Side-chain changes in a nanobody against malate dehydrogenase

Target, malate dehydrogenase from leotiomyceta (possibly a single domain): MVKAVVAGASGGIGQPLSLLLKNSPLIDELALYDVVNTPGVAADLSHISSRAKISGHLPANDGAKAAFKDADIIVIPAGIPRNGDLLPMQRAPL

Starting nanobody, numbered sequentially along the chain: EVQLVESGGGLVQPGGSLRLSCAASGFNFNVGTYYWVRQAPGKGLEWVATIINLFGEIYYVDSVKGRFTISRDNAKKSLYLQMNSLRAEDTAVYYCARSKIILPGGPPPQDLFDYRGQGTLVTVSS

The two are predicted to dock like this:
């Protein structure tokens, strides 16, 4: 069982990347994390008939902990804006 | 148990070739980012090559482009580095390394490796 997380999933690069991963036969669980919009992005992508179960997470209510728990891979899209960047304060520990 | 084990190092003359292997066990080889890094005597670690298994993307440090080729065999859970046209400055201990973090492009921050092998020595000398 492979869990993938997209950190920065709601951005212009993060959304297409999430679509690509939703369609991957190697992924069983796909968690989307960003500061906004991830439940909506996950809902849109959940209509794709593919292996991965998708979920959307926001910082509220320990959302980062839920998103990153048991992650096998963490994908960080290029070009995340510094103001919306998850790197300094919102990255999961490695 | 998670392991990365390098092999294939040795002594070779300048202009020669070697193929390094890295056998992986204890995790899903098909996902994650794999690296070759090297450490010359008395120097720090230098990034050599990256393969992002999930996407098949490959990157090299400029000094090895056109001479080194990173590859993988998912069925054998193995990573390879084919080194051609070897030079004295390629002398180093070569390590394979893995990270669960996938960053598009470029060399990795060294602090992001989850696993690194014990290394295999490559000596390029007359």
């Amino acid at each position: 069982m492979v869990k993938a997380v997209v950190a920065g999933a709601s951005g212009g690069i993060g959304q297409p990347l999430s679509l690509l991963l939703k369609n991957s036969p190697l992924i069983d669980e796909l968690a989307l994390y960003d500061v906004v919009n991830t439940p909506g992005v996950a809902a849109d992508l959940s209509h794709i008939s593919s292996r991965a179960k998708i979920s959307g997470h926001l910082p509220a209510n320990d959302g980062a902990k839920a998103a990153f728990k048991d992650a096998d891979i963490i994908v960080i899209p290029a070009g995340i804006p510094r103001n919306g960047d998850l790197l300094p304060m919102q990255r999961a520990p490695l | 148990e998670v392991q990365l084990v390098e092999s294939g190092g040795g002594l070779v003359q300048p202009g020669g070739s070697l193929r390094l292997s890295c056998a992986a066990s204890g995790f899903n080889f098909n996902v994650g980012t794999y690296y070759w890094v090297r450490q010359a005597p008395g120097k720090g670690l230098e990034w050599v090559a990256t393969i992002i298994n999930l996407f098949g993307e490959i990157y090299y440090v400029d000094s090895v482009k056109g001479r080194f080729t990173i590859s993988r065999d998912n069925a054998k859970k193995s990573l390879y580095l084919q080194m051609n046209s070897l030079r004295a400055e390629d002398t180093a201990v070569y390590y394979c390394a893995r990270s669960k973090i996938i960053l598009p492009g470029g060399p990795p921050p060294q602090d992001l490796f989850d696993y690194r092998g014990q290394g295999t020595l490559v000596t390029v000398s007359s």

Every structure and outcome here is predicted, and none comes from a binding measurement.

1. The first mutant is L54->D/I101->T. Binder L54, in CDR2, rests against target L21 and L26, while I101, in CDR3, meets target I74 and L94. The modeled complex suggests much looser binding than with the starting sequence, which remains the parent. No reliable pose emerges. Charged aspartate and polar threonine probably make poor partners for these hydrophobic target residues.

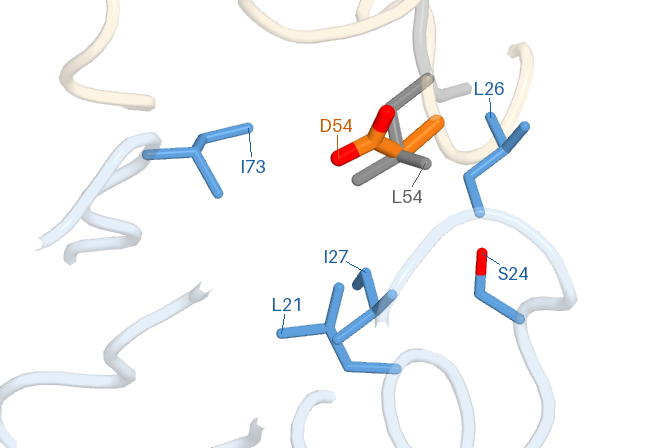
L54->D near target L21, L26 and I73, with the old side chain gray, the new one orange and the target's residues blue. Each close-up shows one of several predicted models, with close polar atoms joined by dashes; the text counts only contacts that most of the models share.

2. N30->G/V31->L alters CDR1, where N30 touches target L26 and V31 touches target V2 and I73. The predicted consequence is that binding worsens. The binder's placement is uncertain, but glycine may give up a useful contact, or leucine may fit less neatly than valine.

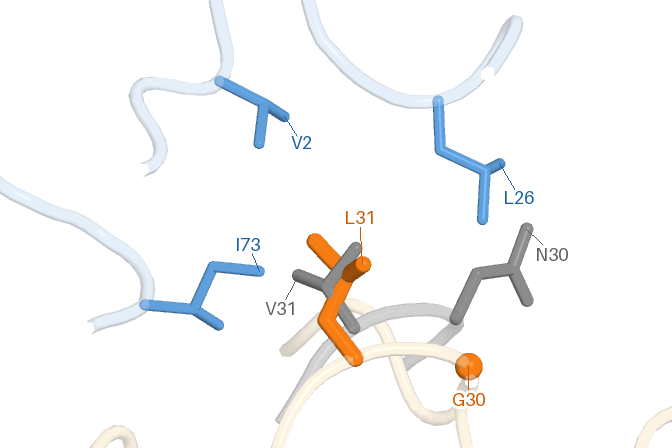
N30->G/V31->L beside target V2, L26 and I73.

3. N30->I/V31->W/K100->V/I102->W changes the same CDR1 pair along with CDR3. Binder K100 and I102 form backbone hydrogen bonds with a target strand, K100 to I74 and I102 to I74 and I76, and the I102 side chain lies against target I73 and V75. This mutant is likely a large setback. It has no dependable pose, perhaps because the tryptophans are too bulky to let the backbones pair.

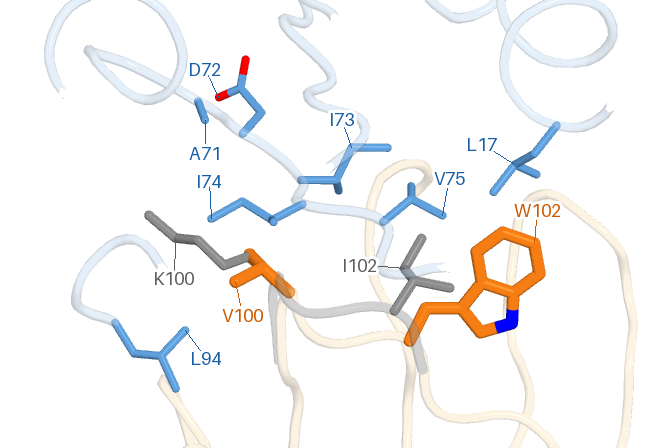
K100->V/I102->W, laid onto the parent's pose, with target I73, I74 and V75.

4. K100->W/I102->M/P104->Y/D111->W again replaces the strand-pairing residues, together with P104, which touches target P77 and A78, and D111, which grazes target L94. Following these changes, the computed complex shows impaired binding. The new contacts cannot be assigned, though crowding by the added rings is a plausible cause.

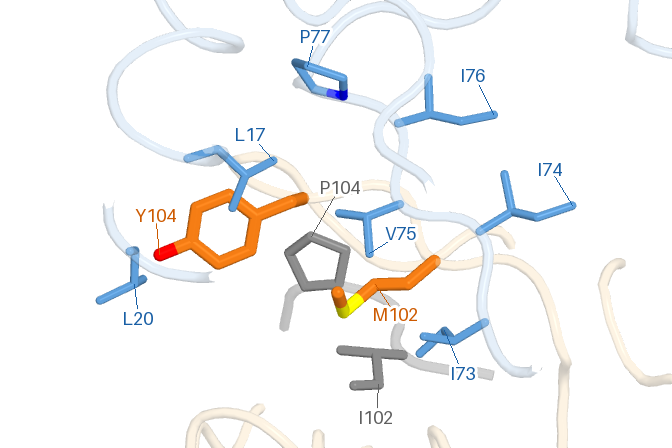
I102->M/P104->Y near target L17, V75 and P77.

5. L54->K/F55->S/I101->N/D111->E revisits binder positions 54, 101 and 111 and adds F55, whose CDR2 ring sits against target L17, L20 and L21. The combination is predicted to hurt binding severely. No clear pose results. As in mutant 1, polar side chains probably cannot stand in for hydrophobic packing.

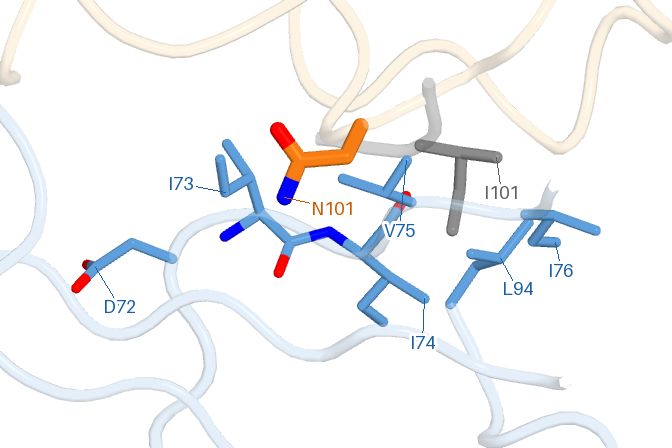
I101->N, laid onto the parent's pose, with target I74, I76 and L94.

6. I102->V/L112->I trims the side chain facing target I73 and V75 and reshapes a CDR3 residue touching target L94. In silico, this should leave affinity about the same, and the parent sequence is kept. V102 retains the packing and backbone hydrogen bonds, while I112 has no stable contact. The pose shifts: target I73 trades binder V31 for L54, and binder P104 leaves target P77. Valine, beta-branched like isoleucine, appears to suit strand pairing.

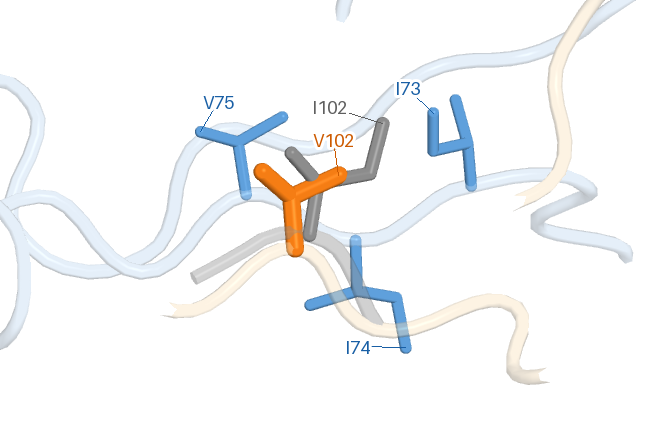
I102->V with target I73, I74 and V75, the parent laid onto the new pose.

7. I101->Q/P104->L replaces the isoleucine touching target I74 and L94 and the proline touching target P77 and A78. Modeling suggests that this loosens binding. Without a trustworthy pose the cause is open: glutamine may be too polar, or the loop may need proline's rigidity.

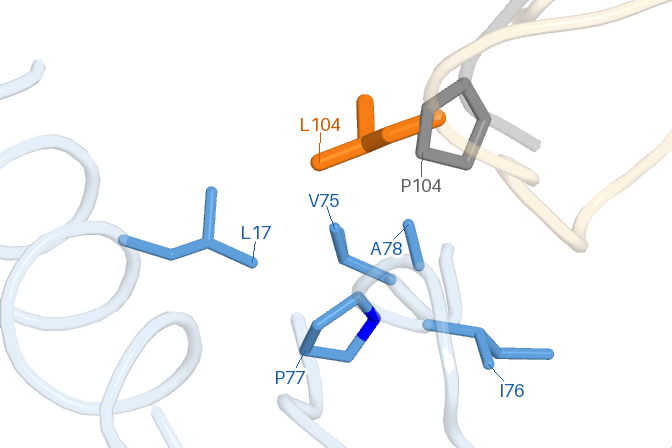
P104->L near target L17, P77 and A78.

8. L54->I/L103->W changes the leucine on target L21 and L26 and a CDR3 leucine on target I76. The expected result is weaker binding. The mutant cannot be placed reliably. Both new residues are hydrophobic, so shape or size presumably matters too.

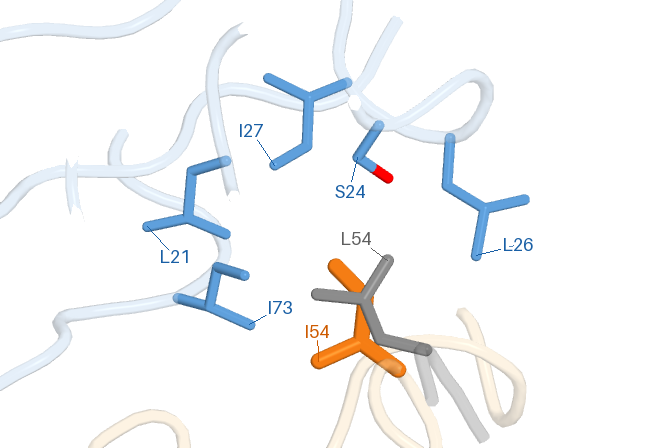
L54->I among target L21, L26 and I73.

9. In K100->L/P109->S, the old lysine lies against target I74 and bonds to its backbone, whereas the CDR3 proline has no lasting target contact. The pair is likely a major setback. No convincing pose is found. Leucine may be ill suited near target D72, or serine may make the loop too flexible.

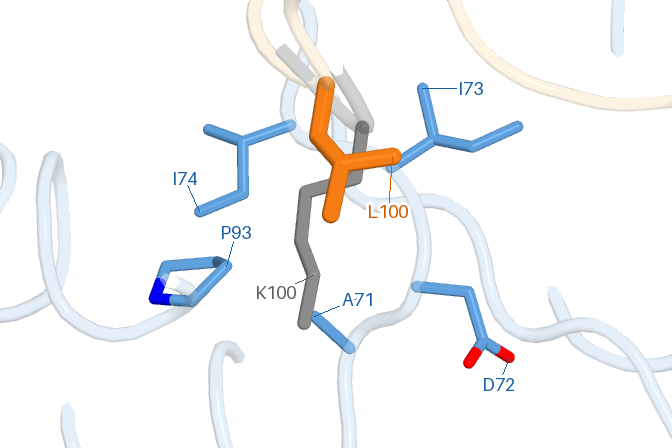
K100->L beside target D72, I73 and I74.

10. K100->F/D111->F puts rings in place of charged residues that contact target I74 and, marginally, L94. After these changes, predicted binding is greatly impaired. The geometry is unresolved, but added bulk or lost charges could disturb how CDR3 meets the strand.

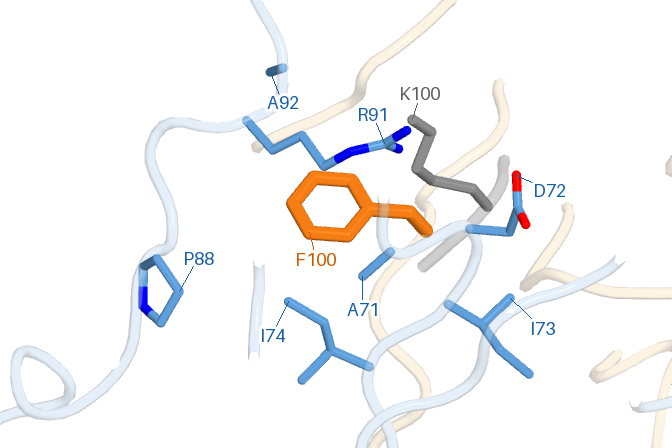
K100->F near target D72, I74 and R91.

11. G32->Y/L112->P replaces a CDR1 glycine that just reaches target I73 and the leucine on target L94. Evaluated computationally, the pair helps binding, and this mutant becomes the parent sequence. Y32 now rests on target I73, P112 makes no consistent contact, and binder P104 moves from target P77 and A78 to L17 and V75. Tyrosine probably covers hydrophobic surface that glycine cannot, although proline may also contribute by shaping CDR3.

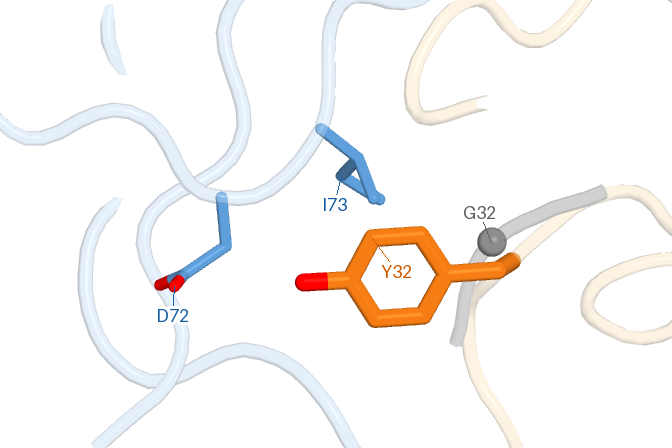
G32->Y beside target D72 and I73.

12. N28->Q/V31->L lengthens two CDR1 side chains. In the parent, N28 touches target V2, and V31 sits among target V2, L26 and I73. In silico, these changes should lower affinity. L31 keeps the same partners, but the pose moves and Q28 only brushes target V2. Shorter residues seem to fit this patch better.

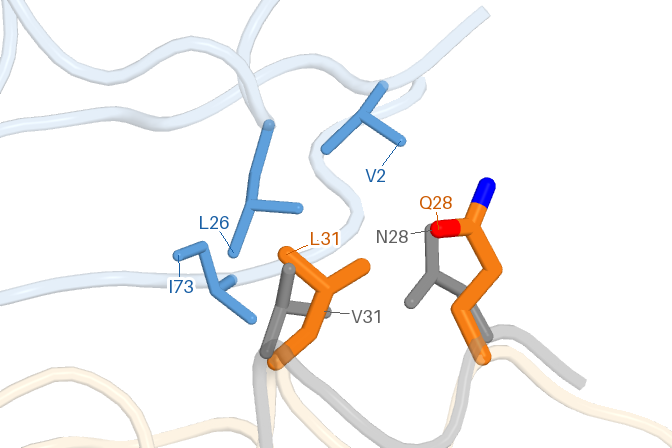
N28->Q/V31->L with target V2, L26 and I73.

13. N30->D/K100->N changes the asparagine on target L26 and the lysine that now lies against target D72 while bonding to the I74 backbone. The modeled complex suggests tighter binding, and both changes enter the parent sequence. D30 still touches target L26, N100 keeps the hydrogen bond but leaves target D72, and binder F113 gains contact with target L94. A compact residue at 100 may let CDR3 settle better, though the two changes cannot be separated.

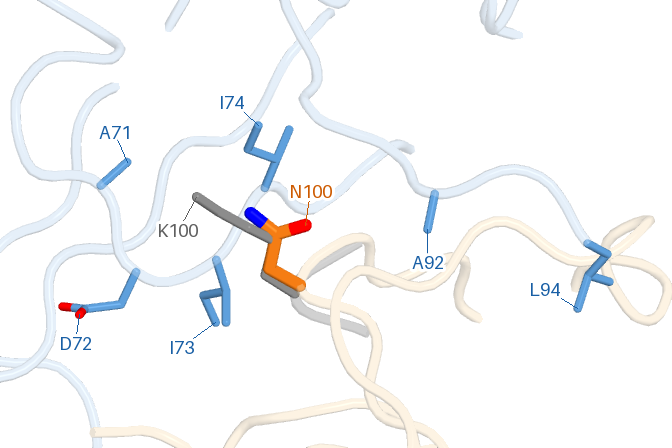
K100->N near target D72, I74 and L94.

14. N100->W/Q110->Y replaces that asparagine, bonded to target I74, and a CDR3 glutamine that skims target R82 and L94. The predicted consequence is far worse binding. W100 keeps the bond and reaches target I74, M89 and P93, Y110 meets target R82, and binder L54 meets target L21. However, binder N28, Y32 and I102 lose contact with target V2, D72 and I73, respectively. The rings apparently gain local contacts at the expense of the wider fit.

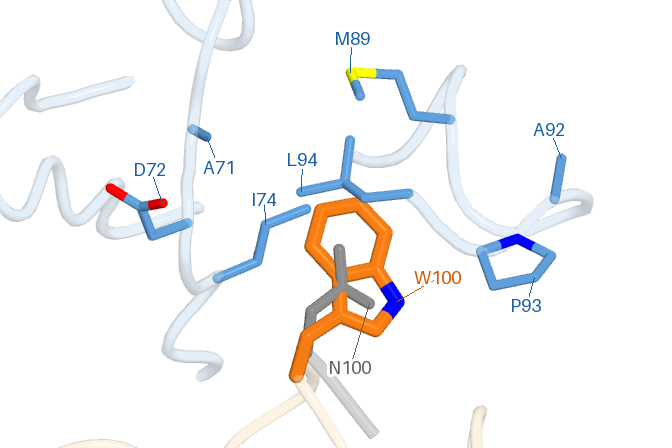
N100->W among target I74, M89 and P93.

15. N100->F/Q110->Y replaces the same residues, with a smaller ring facing target I74. It is likely a large setback. F100 bonds to and lies against target I74, while Y110 finds no stable partner. The binder shifts, gaining contacts with target L21, P77 and I80, but its N28, Y32 and I101 part from target V2, D72 and I74. Bulk at 100 may again displace the surrounding interface.

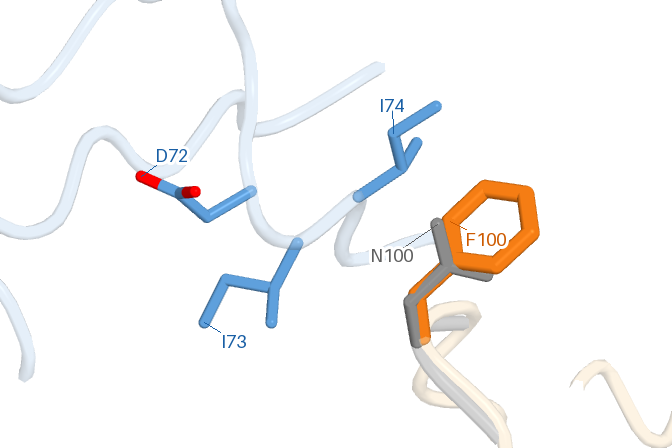
N100->F with target D72, I73 and I74, the parent laid onto the new pose.

16. G56->D/L103->Y/G106->R/P108->D alters one CDR2 and three CDR3 positions. Only L103 has steady contacts, with target I76 and R82. Following these changes, the computed complex shows greatly improved binding, and all four are carried forward. Y103 retains only target I76, neither aspartate engages the target, and R106 lies near target R82, a normally repulsive pairing. Binder L54 and P112 gain contact with target L21 and A92, respectively. The loops may be better arranged, but the contacts do not explain so large a gain.

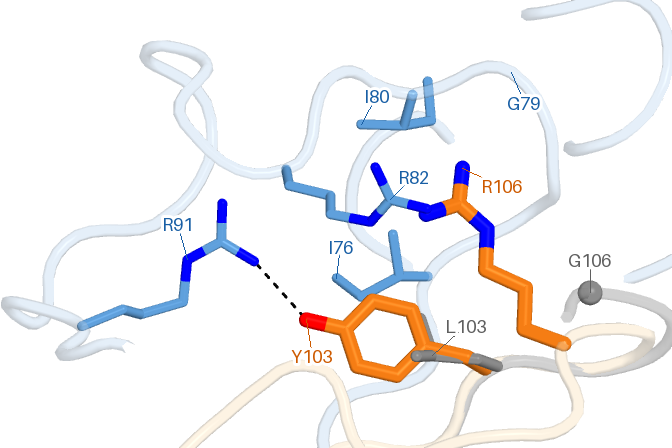
L103->Y/G106->R near target I76, I80 and R82.

17. Y32->G/D111->G removes the ring on target I73 and an aspartate at the fringe of target R91 and A92. The pair is predicted to hurt binding badly, so the parent sequence stands. G32 has no stable contact, while G111 remains as marginal as the aspartate. Together with mutant 11, this points to the value of Y32, although glycine could also loosen CDR3.

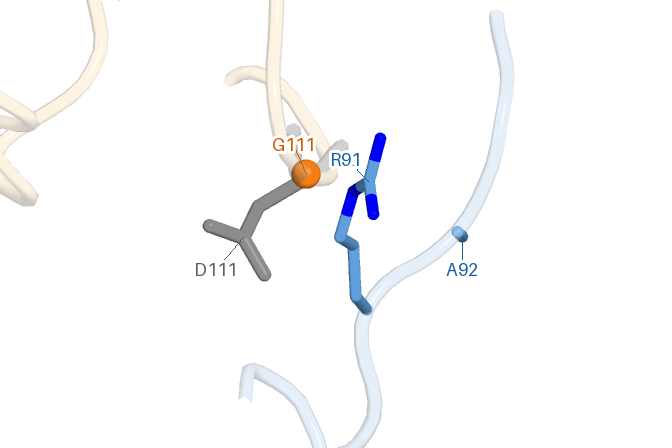
D111->G beside target R91 and A92.

The best design is mutant 16, which carries N30->D/G32->Y/G56->D/K100->N/L103->Y/G106->R/P108->D/L112->P and is predicted to bind far better than the start: EVQLVESGGGLVQPGGSLRLSCAASGFNFDVYTYYWVRQAPGKGLEWVATIINLFDEIYYVDSVKGRFTISRDNAKKSLYLQMNSLRAEDTAVYYCARSNIIYPGRPDPQDPFDYRGQGTLVTVSS

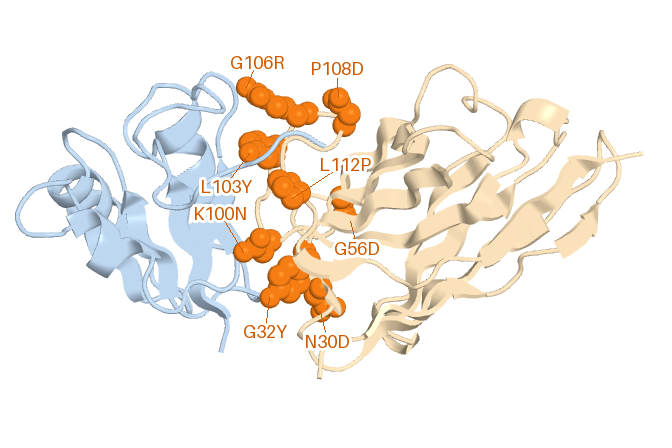
The final complex, with the target pale blue, the binder pale orange and side chains that differ from the start as orange spheres.

The predictions favor a binder that pairs its CDR3 backbone with target I74 and I76 and covers the hydrophobic surface around them. Binder positions 100 and 102 supply the hydrogen bonds, with compact, polar asparagine favored at 100 and isoleucine or valine at 102. Nearby, binder I101 and Y103 cover target I76, P104 meets target L17 and V75, and P109, P112 and F113 cover target A92 and L94. In CDR2, the preference is for hydrophobic L54 and F55 against the target helix bearing L17 and L21. In CDR1, it is for short side chains at 28, 30 and 31 around target V2 and L26, and tyrosine at 32 on target I73.

The predictions disfavor polar replacements at binder positions 54, 55 and 101, hydrophobic or aromatic residues at 100, larger ones at 31 and 102, and the loss of Y32 or P104. Because every mutant combines changes, each of these preferences is an inference from the whole series.